Engineer: The binder covers a patch of a bacterial kinase made of loops, parts of strands and helices, and the end of the chain, with several acidic side chains on show.

The target sequence is MEAVILVGIQATGKSTFYHHQFGRTHVRINLDMLKTRHREQQFLDTCLVTRQRFVVDNTNPTPAERQRYIQPAQQQGFSITGYYFESKLAAALIRNCDRTPDQRIPDKGIRGTASRLILPTYDEGFDQLFSVRLLPHQQFSVEDWQL

The starting design, a 94-residue minibinder, is SSADVKPMTAEEILARLRELAEMAKGEGEGLPELVRKQLRRGVLRLLYRTYKQSKDEEDEEEVQRIKRAFRKGASYKDTVKQLEAVVERSARKQ

Backbone model:
């Protein structure tokens, strides 16, 4: 079974990538949609118990925040895959401006996430890591993680 | 390992992998899936730490070649042996 952890600041294409690549096979765990950590935990626990593949579609900027999902998934024998979305602050702010009003967030939220962002490493327990760059027309470039 | 305070060195990871290999020593019996995952994660950590500890471009490129081969199905045993040689060679360059 696979646990997928998305990593990156807002407006970098994480949710679009989820829908394109995982939407038919993996349950989406997204705190903004679920509203509470309690619900998020219940969805996570259910996926682990039922052996359901899932994607954590949150910003996940720090190793500690990623460990919330990695540690219990590893304990349940899941494979851990990470996708780091290229997180250029200026580009993300421009894309956020172009979002629909219901998806747009204050710029300070993006800046705050960017200031806390720590690149993922294999020390965190990933079985696979990829780097993702958003291209025109909702396309993506996916590369194996460089050492 | 002190994963919550200090990351392991390549040498410490090598020692841990030797322990895991001894525990996984079965004659054609399938490894428990959890142990197999631990071995794979250990090899990936060893790749990363060996790369970070490398002292020149020659050793860095060798680690990248070893990683590419591992991704394409090279055995854990062969991968660890090659990384051990890099770790030992790198230690002598100081």
């Amino acid at each position: 079974m696979e646990a997928v952890i998305l990593v990156g600041i807002q407006a970098t294409g994480k949710s679009t990538f989820y829908h394109h690549q995982f939407g038919r096979t993996h349950v989406r765990i997204n705190l903004d949609m679920l509203k509470t950590r309690h619900r998020e935990q219940q969805f996570l626990d259910t996926c682990l118990v039922t052996r359901q593949r899932f994607v954590v579609d949150n910003t996940n900027p720090t190793p500690a925040e990623r460990q919330r999902y990695i540690q219990p998934a590893q304990q349940q024998g899941f494979s851990i895959t990470g996708y780091y979305f290229e997180s250029k602050l200026a580009a993300a702010l421009i894309r956020n401006c172009d979002r629909t009003p219901d998806q747009r967030i204050p710029d300070k939220g993006i800046r705050g996430t960017a200031s806390r962002l720590i690149l993922p490493t294999y020390d965190e327990g990933f079985d696979q890591l990829f780097s993702v760059r958003l291209l025109p027309h909702q396309q993506f470039s996916v590369e194996d993680w460089q050492l | 390992s002190s994963a919550d305070v200090k990351p392991m060195t390549a040498e410490e990871i090598l020692a841990r992998l030797r322990e895991l290999a001894e525990m996984a020593k079965g004659e054609g019996e399938g490894l428990p899936e959890l142990v197999r995952k631990q071995l794979r994660r250990g090899v990936l950590r060893l790749l990363y730490r060996t790369y970070k500890q490398s002292k020149d471009e020659e050793d860095e490129e060798e680690v990248q070649r070893i990683k590419r081969a591992f991704r394409k199905g090279a055995s854990y045993k062969d991968t660890v042996k090659q990384l051990e040689a890099v770790v030992e060679r790198s230690a002598r360059k100081q």

Analyst: Binder helices 2 and 3 face that patch. Every structure and outcome here is a computational prediction, not a measurement. Each mutant is made from and compared with the baseline, the best design so far, and its changes carry forward only if it does better.

Engineer: How do K to R at position 37, T to I at 50 and K to Y at 67 alter the interaction?

Analyst: The predicted interaction is greatly diminished, with no reliable pose. In the baseline, binder K67 forms a salt bridge with target D144 and a hydrogen bond to the W145 backbone. Tyrosine lacks that charge, but any of the changes could be responsible.

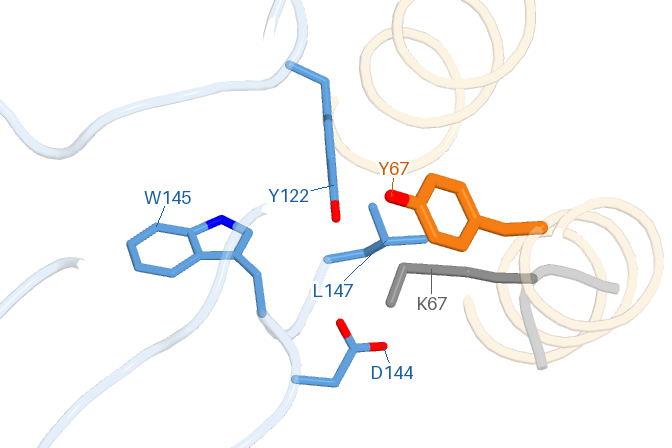
K to Y at binder position 67, overlaid on the earlier pose, with the old side chain gray, the new orange, and target Y122, D144, W145 and L147 blue. These views use one predicted model apiece and draw its polar contacts as dashes; the text counts only contacts that most of the models share.

Engineer: What is the net effect of K to S at position 37 and R to F at 45?

Analyst: A large net loss in predicted binding, and placement is uncertain. Binder K37 and R45 hydrogen-bond to the target backbone at G77 and D123 respectively. Serine may be too short, and a phenylalanine side chain cannot donate such a bond.

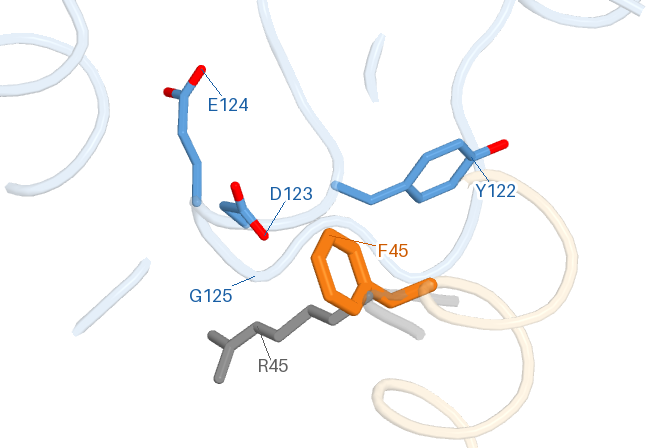
R to F at binder position 45, with target Y122 through G125.

Engineer: What is expected of K to R at position 37 with K to H at 67?

Analyst: Binding is likely much improved, making this the baseline. Binder R37 keeps the bond to target G77. Binder H67 gives up lysine's polar contacts but hydrogen-bonds to target Y122 and nestles against Y122, W145 and L147, while binder Q64 gains a bond to the L147 backbone. A compact polar ring may suit this spot, though neither change is isolated.

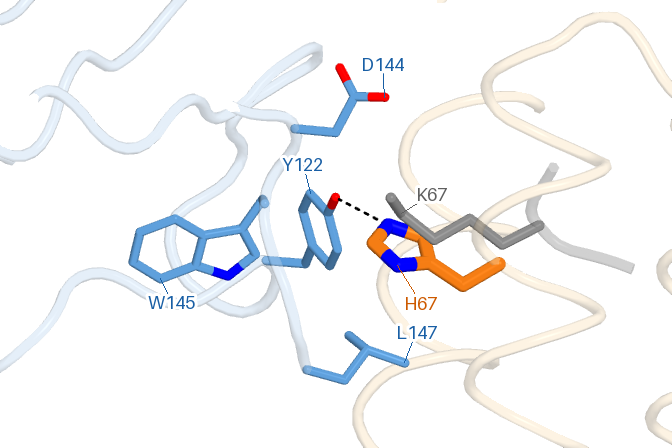
K to H at binder position 67, with target Y122, D144, W145 and L147.

Engineer: What do Q to L at position 64 and H to L at 67 do to the interaction?

Analyst: It is predicted to weaken sharply, with no dependable pose. Leucine side chains cannot supply the hydrogen bonds to target L147 and Y122, which suggests that greasy contact alone is insufficient here.

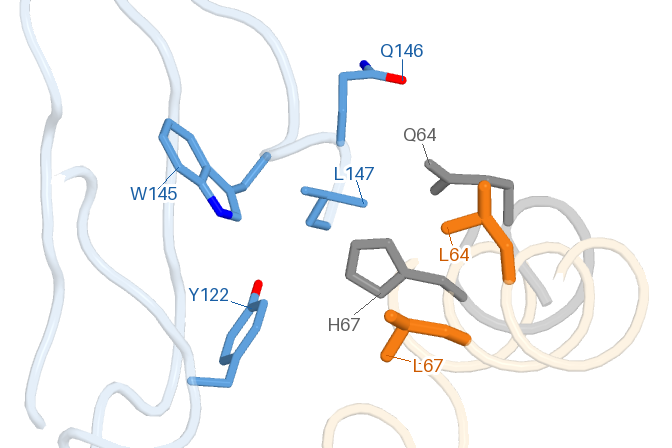
Q to L at binder position 64 and H to L at 67, with target Y122 and W145 through L147.

Engineer: What comes of R to Y at position 41, L to K at 47 and R to F at 71?

Analyst: A heavy net loss in computed binding, without a settled pose. Binder R41 pairs with target D127, and binder R71 with target D144. The aromatics remove both charges, while lysine puts one near hydrophobic target L147. Any of these might contribute.

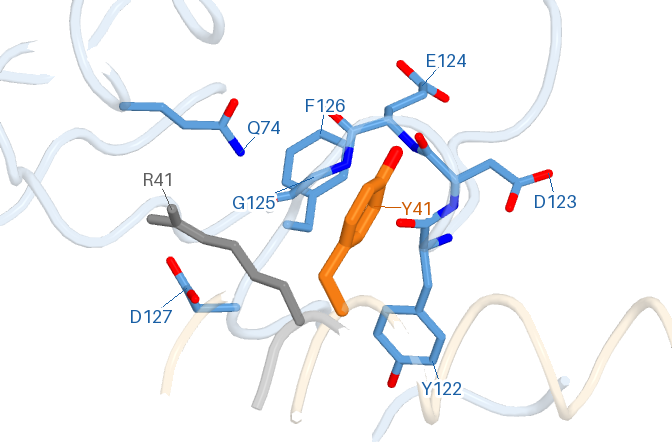
R to Y at binder position 41, overlaid on the earlier pose, with target Q74 and Y122 through D127.

Engineer: How should A to G at position 3 and Q to R at 64 compare?

Analyst: Binding is likely improved, and this becomes the baseline. Binder R64 keeps the backbone bond to target L147, and binder G3 only grazes target P63. Binder R40 and Y48 gain packing against target D127 and L147 respectively, while binder H67 loses it against W145. Arginine may suit the negative chain terminus, but the credit is unresolved.

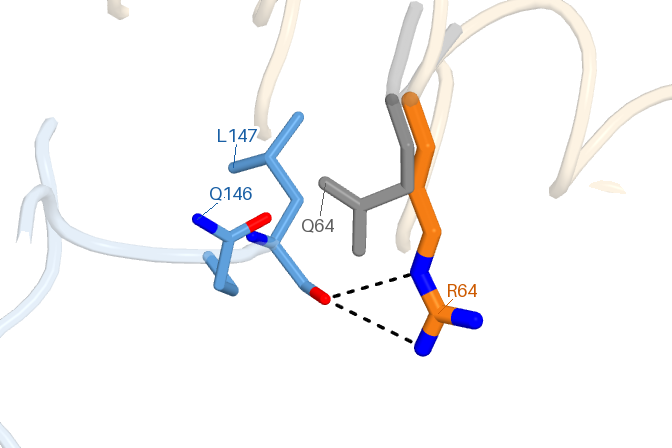
Q to R at binder position 64, with target Q146 and L147.

Engineer: How does R to Q at both positions 41 and 71 affect the interaction?

Analyst: The modelled interaction is much diminished. Binder Q41 contacts target Y122 and Q128 through F130 instead of Q74, F78 and D127, and binder Q71 bonds to target Q146. Both arginines' salt bridges vanish, as does that between binder R45 and target D123, suggesting a shifted binder.

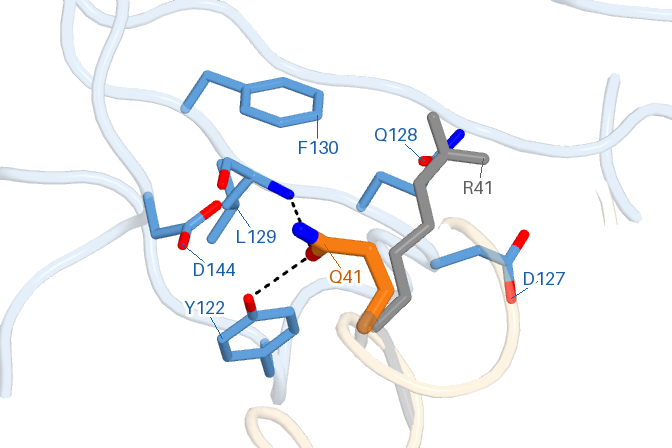
R to Q at binder position 41, the old binder overlaid on the new pose, with target Y122 and D127 through F130.

Engineer: What is the balance for R to W at position 40, Y to E at 51 and R to L at 71?

Analyst: A large predicted loss, with the binder's position unresolved. Tryptophan may disrupt binder R40's bond to the target D127 backbone, glutamate replaces a ring resting on target L147, and leucine cannot pair with target D144.

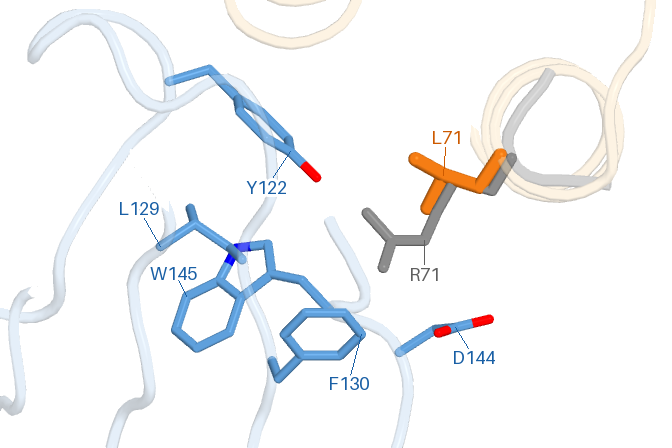
R to L at binder position 71, overlaid on the earlier pose, with target Y122, L129 and D144.

Engineer: What is the outlook for R to Q at position 41 and Y to M at 51?

Analyst: Binding is likely far below the baseline's, and no trustworthy pose emerges. Binder R71 is retained this time, so suspicion falls on losing binder R41's bridge to target D127, though removing the tyrosine ring could also matter.

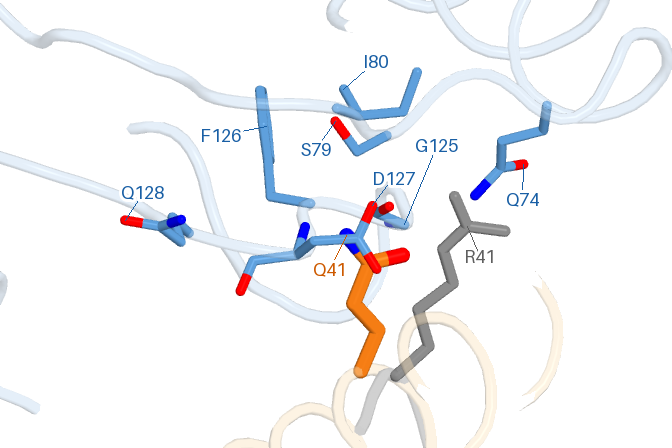
R to Q at binder position 41, overlaid on the earlier pose, with target Q74, S79 and D127.

Engineer: How does the interaction respond to R to Y at position 64 and R to K at 68?

Analyst: It is predicted to fall steeply, with no clear placement. Binder R68 only brushes target Q146, so disturbing binder R64's bond to the target L147 backbone seems the likelier cause.

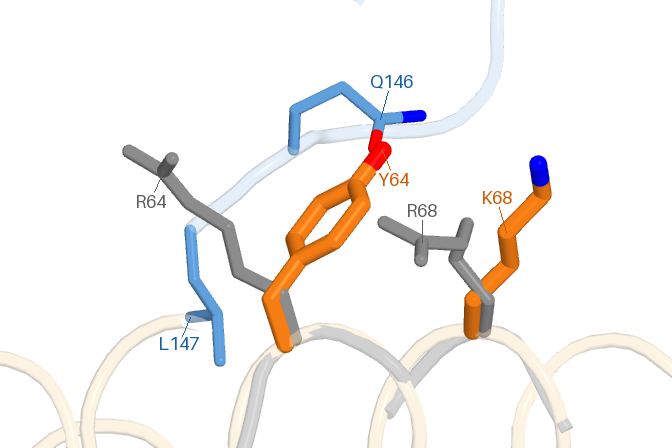
R to Y at binder position 64 and R to K at 68, overlaid on the earlier pose, with target Q146 and L147.

Engineer: What is the net effect of R to I at position 37 and R to M at 45?

Analyst: A net loss in predicted binding. Binder I37 still lies against target S79 but loses the G77 bond. Binder M45 merely skims target Y122 and D123, where arginine makes a salt bridge and backbone bond to D123. Nonpolar chains appear to be poor substitutes for these donors.

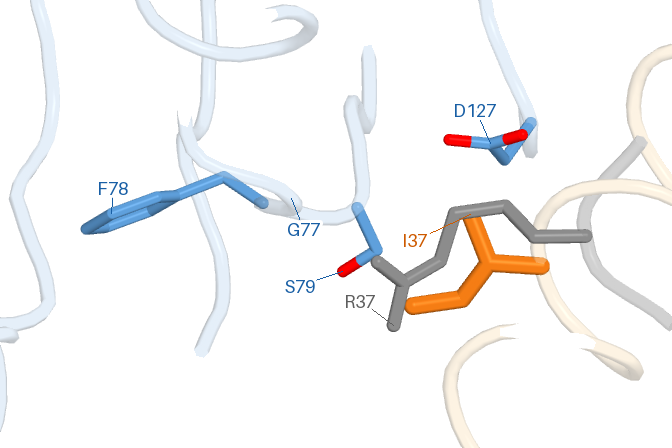
R to I at binder position 37, with target G77, F78 and S79.

Engineer: What is expected of Y to N at position 51 and R to E at 71?

Analyst: Binding is likely severely impaired, and the pose is uncertain. Asparagine offers target L147 less surface, and glutamate may repel target D144.

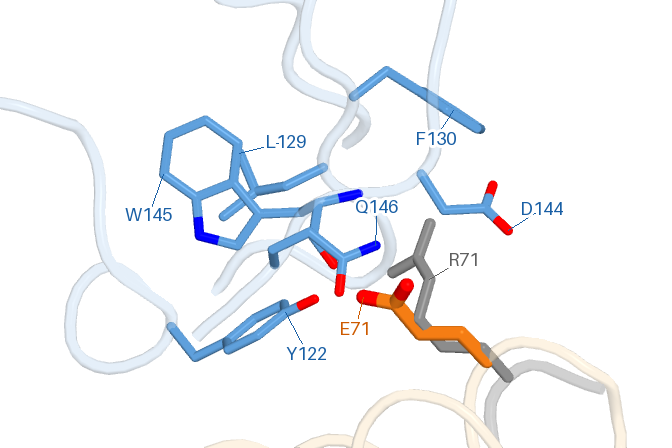
R to E at binder position 71, overlaid on the earlier pose, with target Y122, L129 and D144.

Engineer: How do R to Y at position 40, R to E at 64 and R to Y at 68 alter the interaction?

Analyst: The computed interaction is greatly diminished, with no credible pose. Three positive charges leave a face that meets an acidic surface, and binder E64 may be repelled by the target's terminal carboxylate.

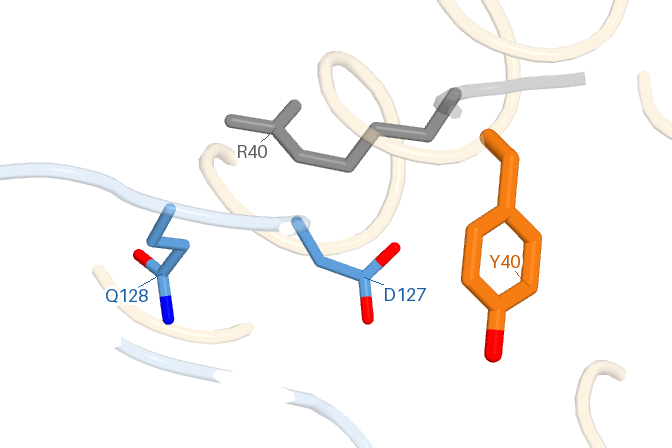
R to Y at binder position 40, with target D127 and Q128.

Engineer: Where do R to Y at position 37 and L to V at 44 leave binding?

Analyst: At a large predicted loss. Binder Y37 lies along target G77 through S79, but bonds to the backbone of target M1 instead of G77. The shorter binder V44 keeps target Y122 and loses D127. The tyrosine's extra packing apparently does not compensate.

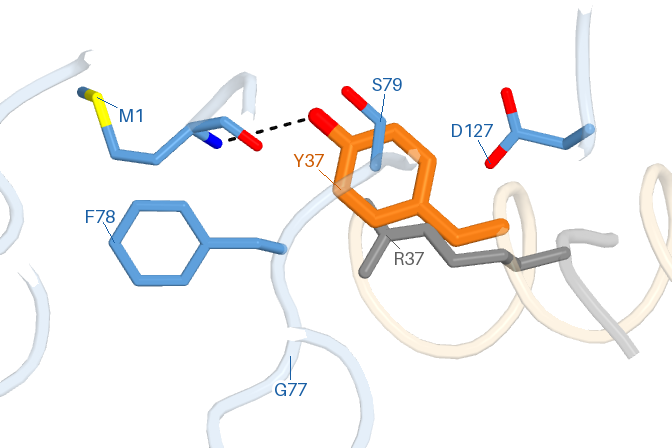
R to Y at binder position 37, with target M1 and G77 through S79.

Engineer: How should R to L at position 41 and R to K at 49 fare?

Analyst: Likely far worse than the baseline, with no reliable placement. Lysine could in principle preserve binder R49's bridge to target D123. Leucine can neither pair with target D127 nor bond to the F78 backbone, making it the stronger suspect.

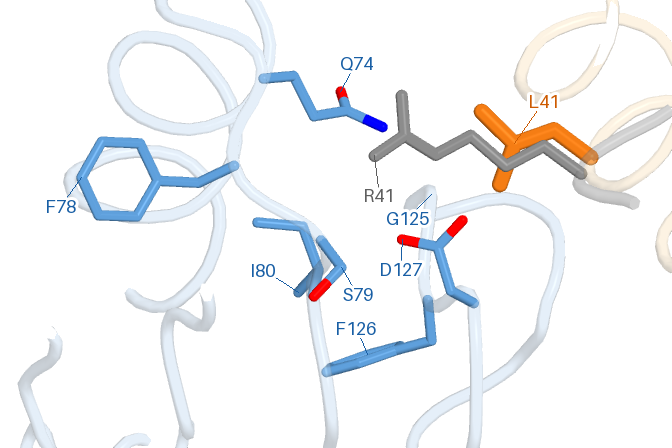
R to L at binder position 41, with target Q74, F78 and D127.

Engineer: What do A to L at position 21, E to K at 60 and R to N at 71 do to the interaction?

Analyst: The predicted interaction is enhanced, giving a new baseline. The contacts do not explain it: binder L21 and K60 have no consistent target contact, and binder N71 only grazes target Y122, D144 and W145. Arginine's bridge to D144 is evidently dispensable in this combination.

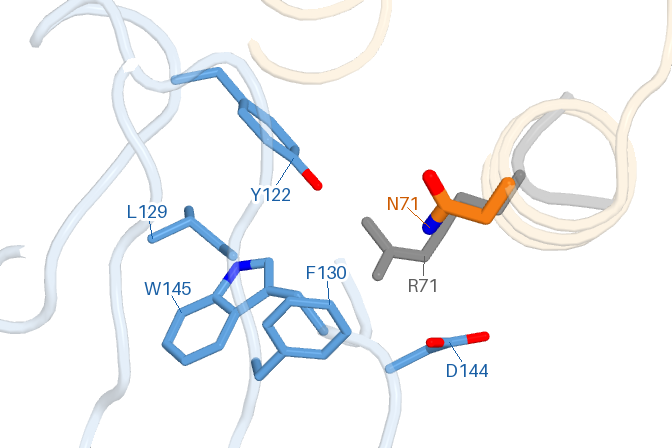
R to N at binder position 71, with target Y122, D144 and W145.

Engineer: What is the net effect of L to E at position 14, V to A at 35 and Y to H at 51?

Analyst: Essentially none is predicted, so the baseline stays. Binder positions 14 and 35 make no lasting target contact. Binder H51 loses tyrosine's backbone bond to target L147 but still rests against that residue, so ring packing may be enough.

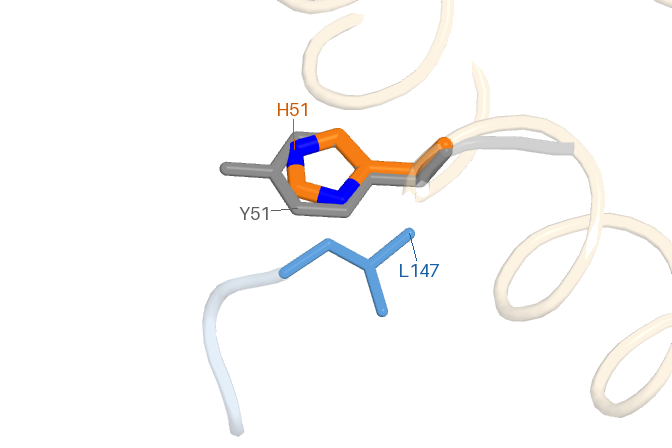
Y to H at binder position 51, with target L147.

Engineer: What is expected of Y to L at position 51 and H to V at 67?

Analyst: Binding is likely much impaired. Binder L51 scarcely reaches target L147, and binder V67 keeps L147 but loses Y122. Binder Y48 and N71 gain bonds to target W145 and D144, yet helix 2 loses contacts with target F78, T121 and D127. The two rings may help seat the whole interface.

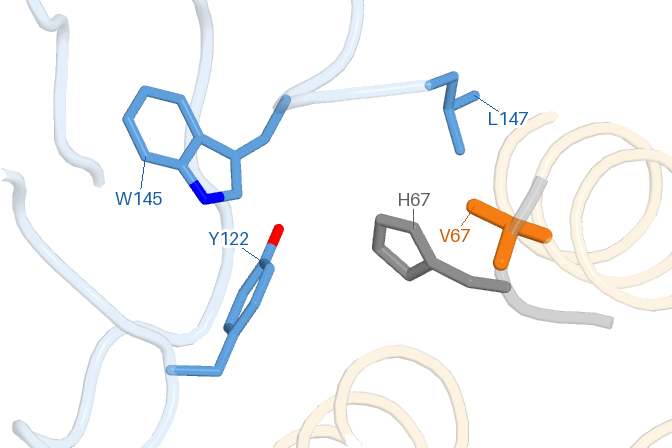
H to V at binder position 67, with target Y122, W145 and L147.

Engineer: Which design is best overall?

Analyst: The one carrying G3, L21, R37, K60, R64, H67 and N71. It is predicted to bind far better than the start, with a confidently modelled interface.

Its sequence is SSGDVKPMTAEEILARLRELLEMAKGEGEGLPELVRRQLRRGVLRLLYRTYKQSKDEEDKEEVRRIHRAFNKGASYKDTVKQLEAVVERSARKQ

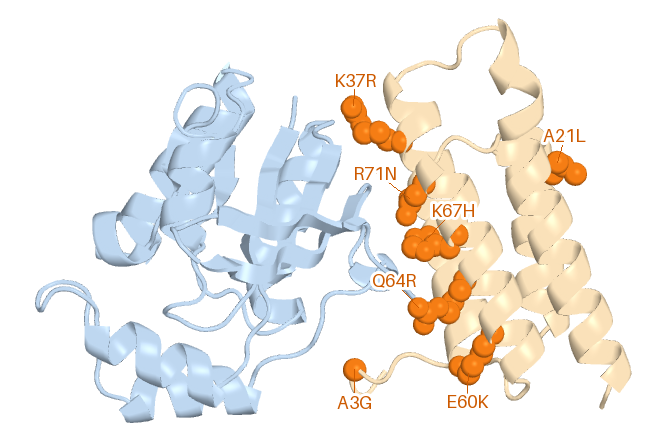
The final complex, with the target pale blue, the binder pale orange and side chains differing from the start as orange spheres.

Engineer: What does this target want from a binder?

Analyst: The predictions favor long, positive hydrogen-bond donors on binder helix 2: R37 and R40 for the target backbone at G77 and D127, R41 for target D127 and F78, and R45 and R49 for target D123. Among them, binder L44 and Y48 provide packing around target Y122. Near target L147, they favor a ring at binder position 51, arginine at 64 and histidine at 67, which also bonds to target Y122. Binder position 71 need not be charged.

They disfavor replacing the helix 2 arginines with neutral side chains, aliphatic residues at 51 or 67, and acids facing the target's tail. Every mutant combines changes, so these single-position preferences remain inferences.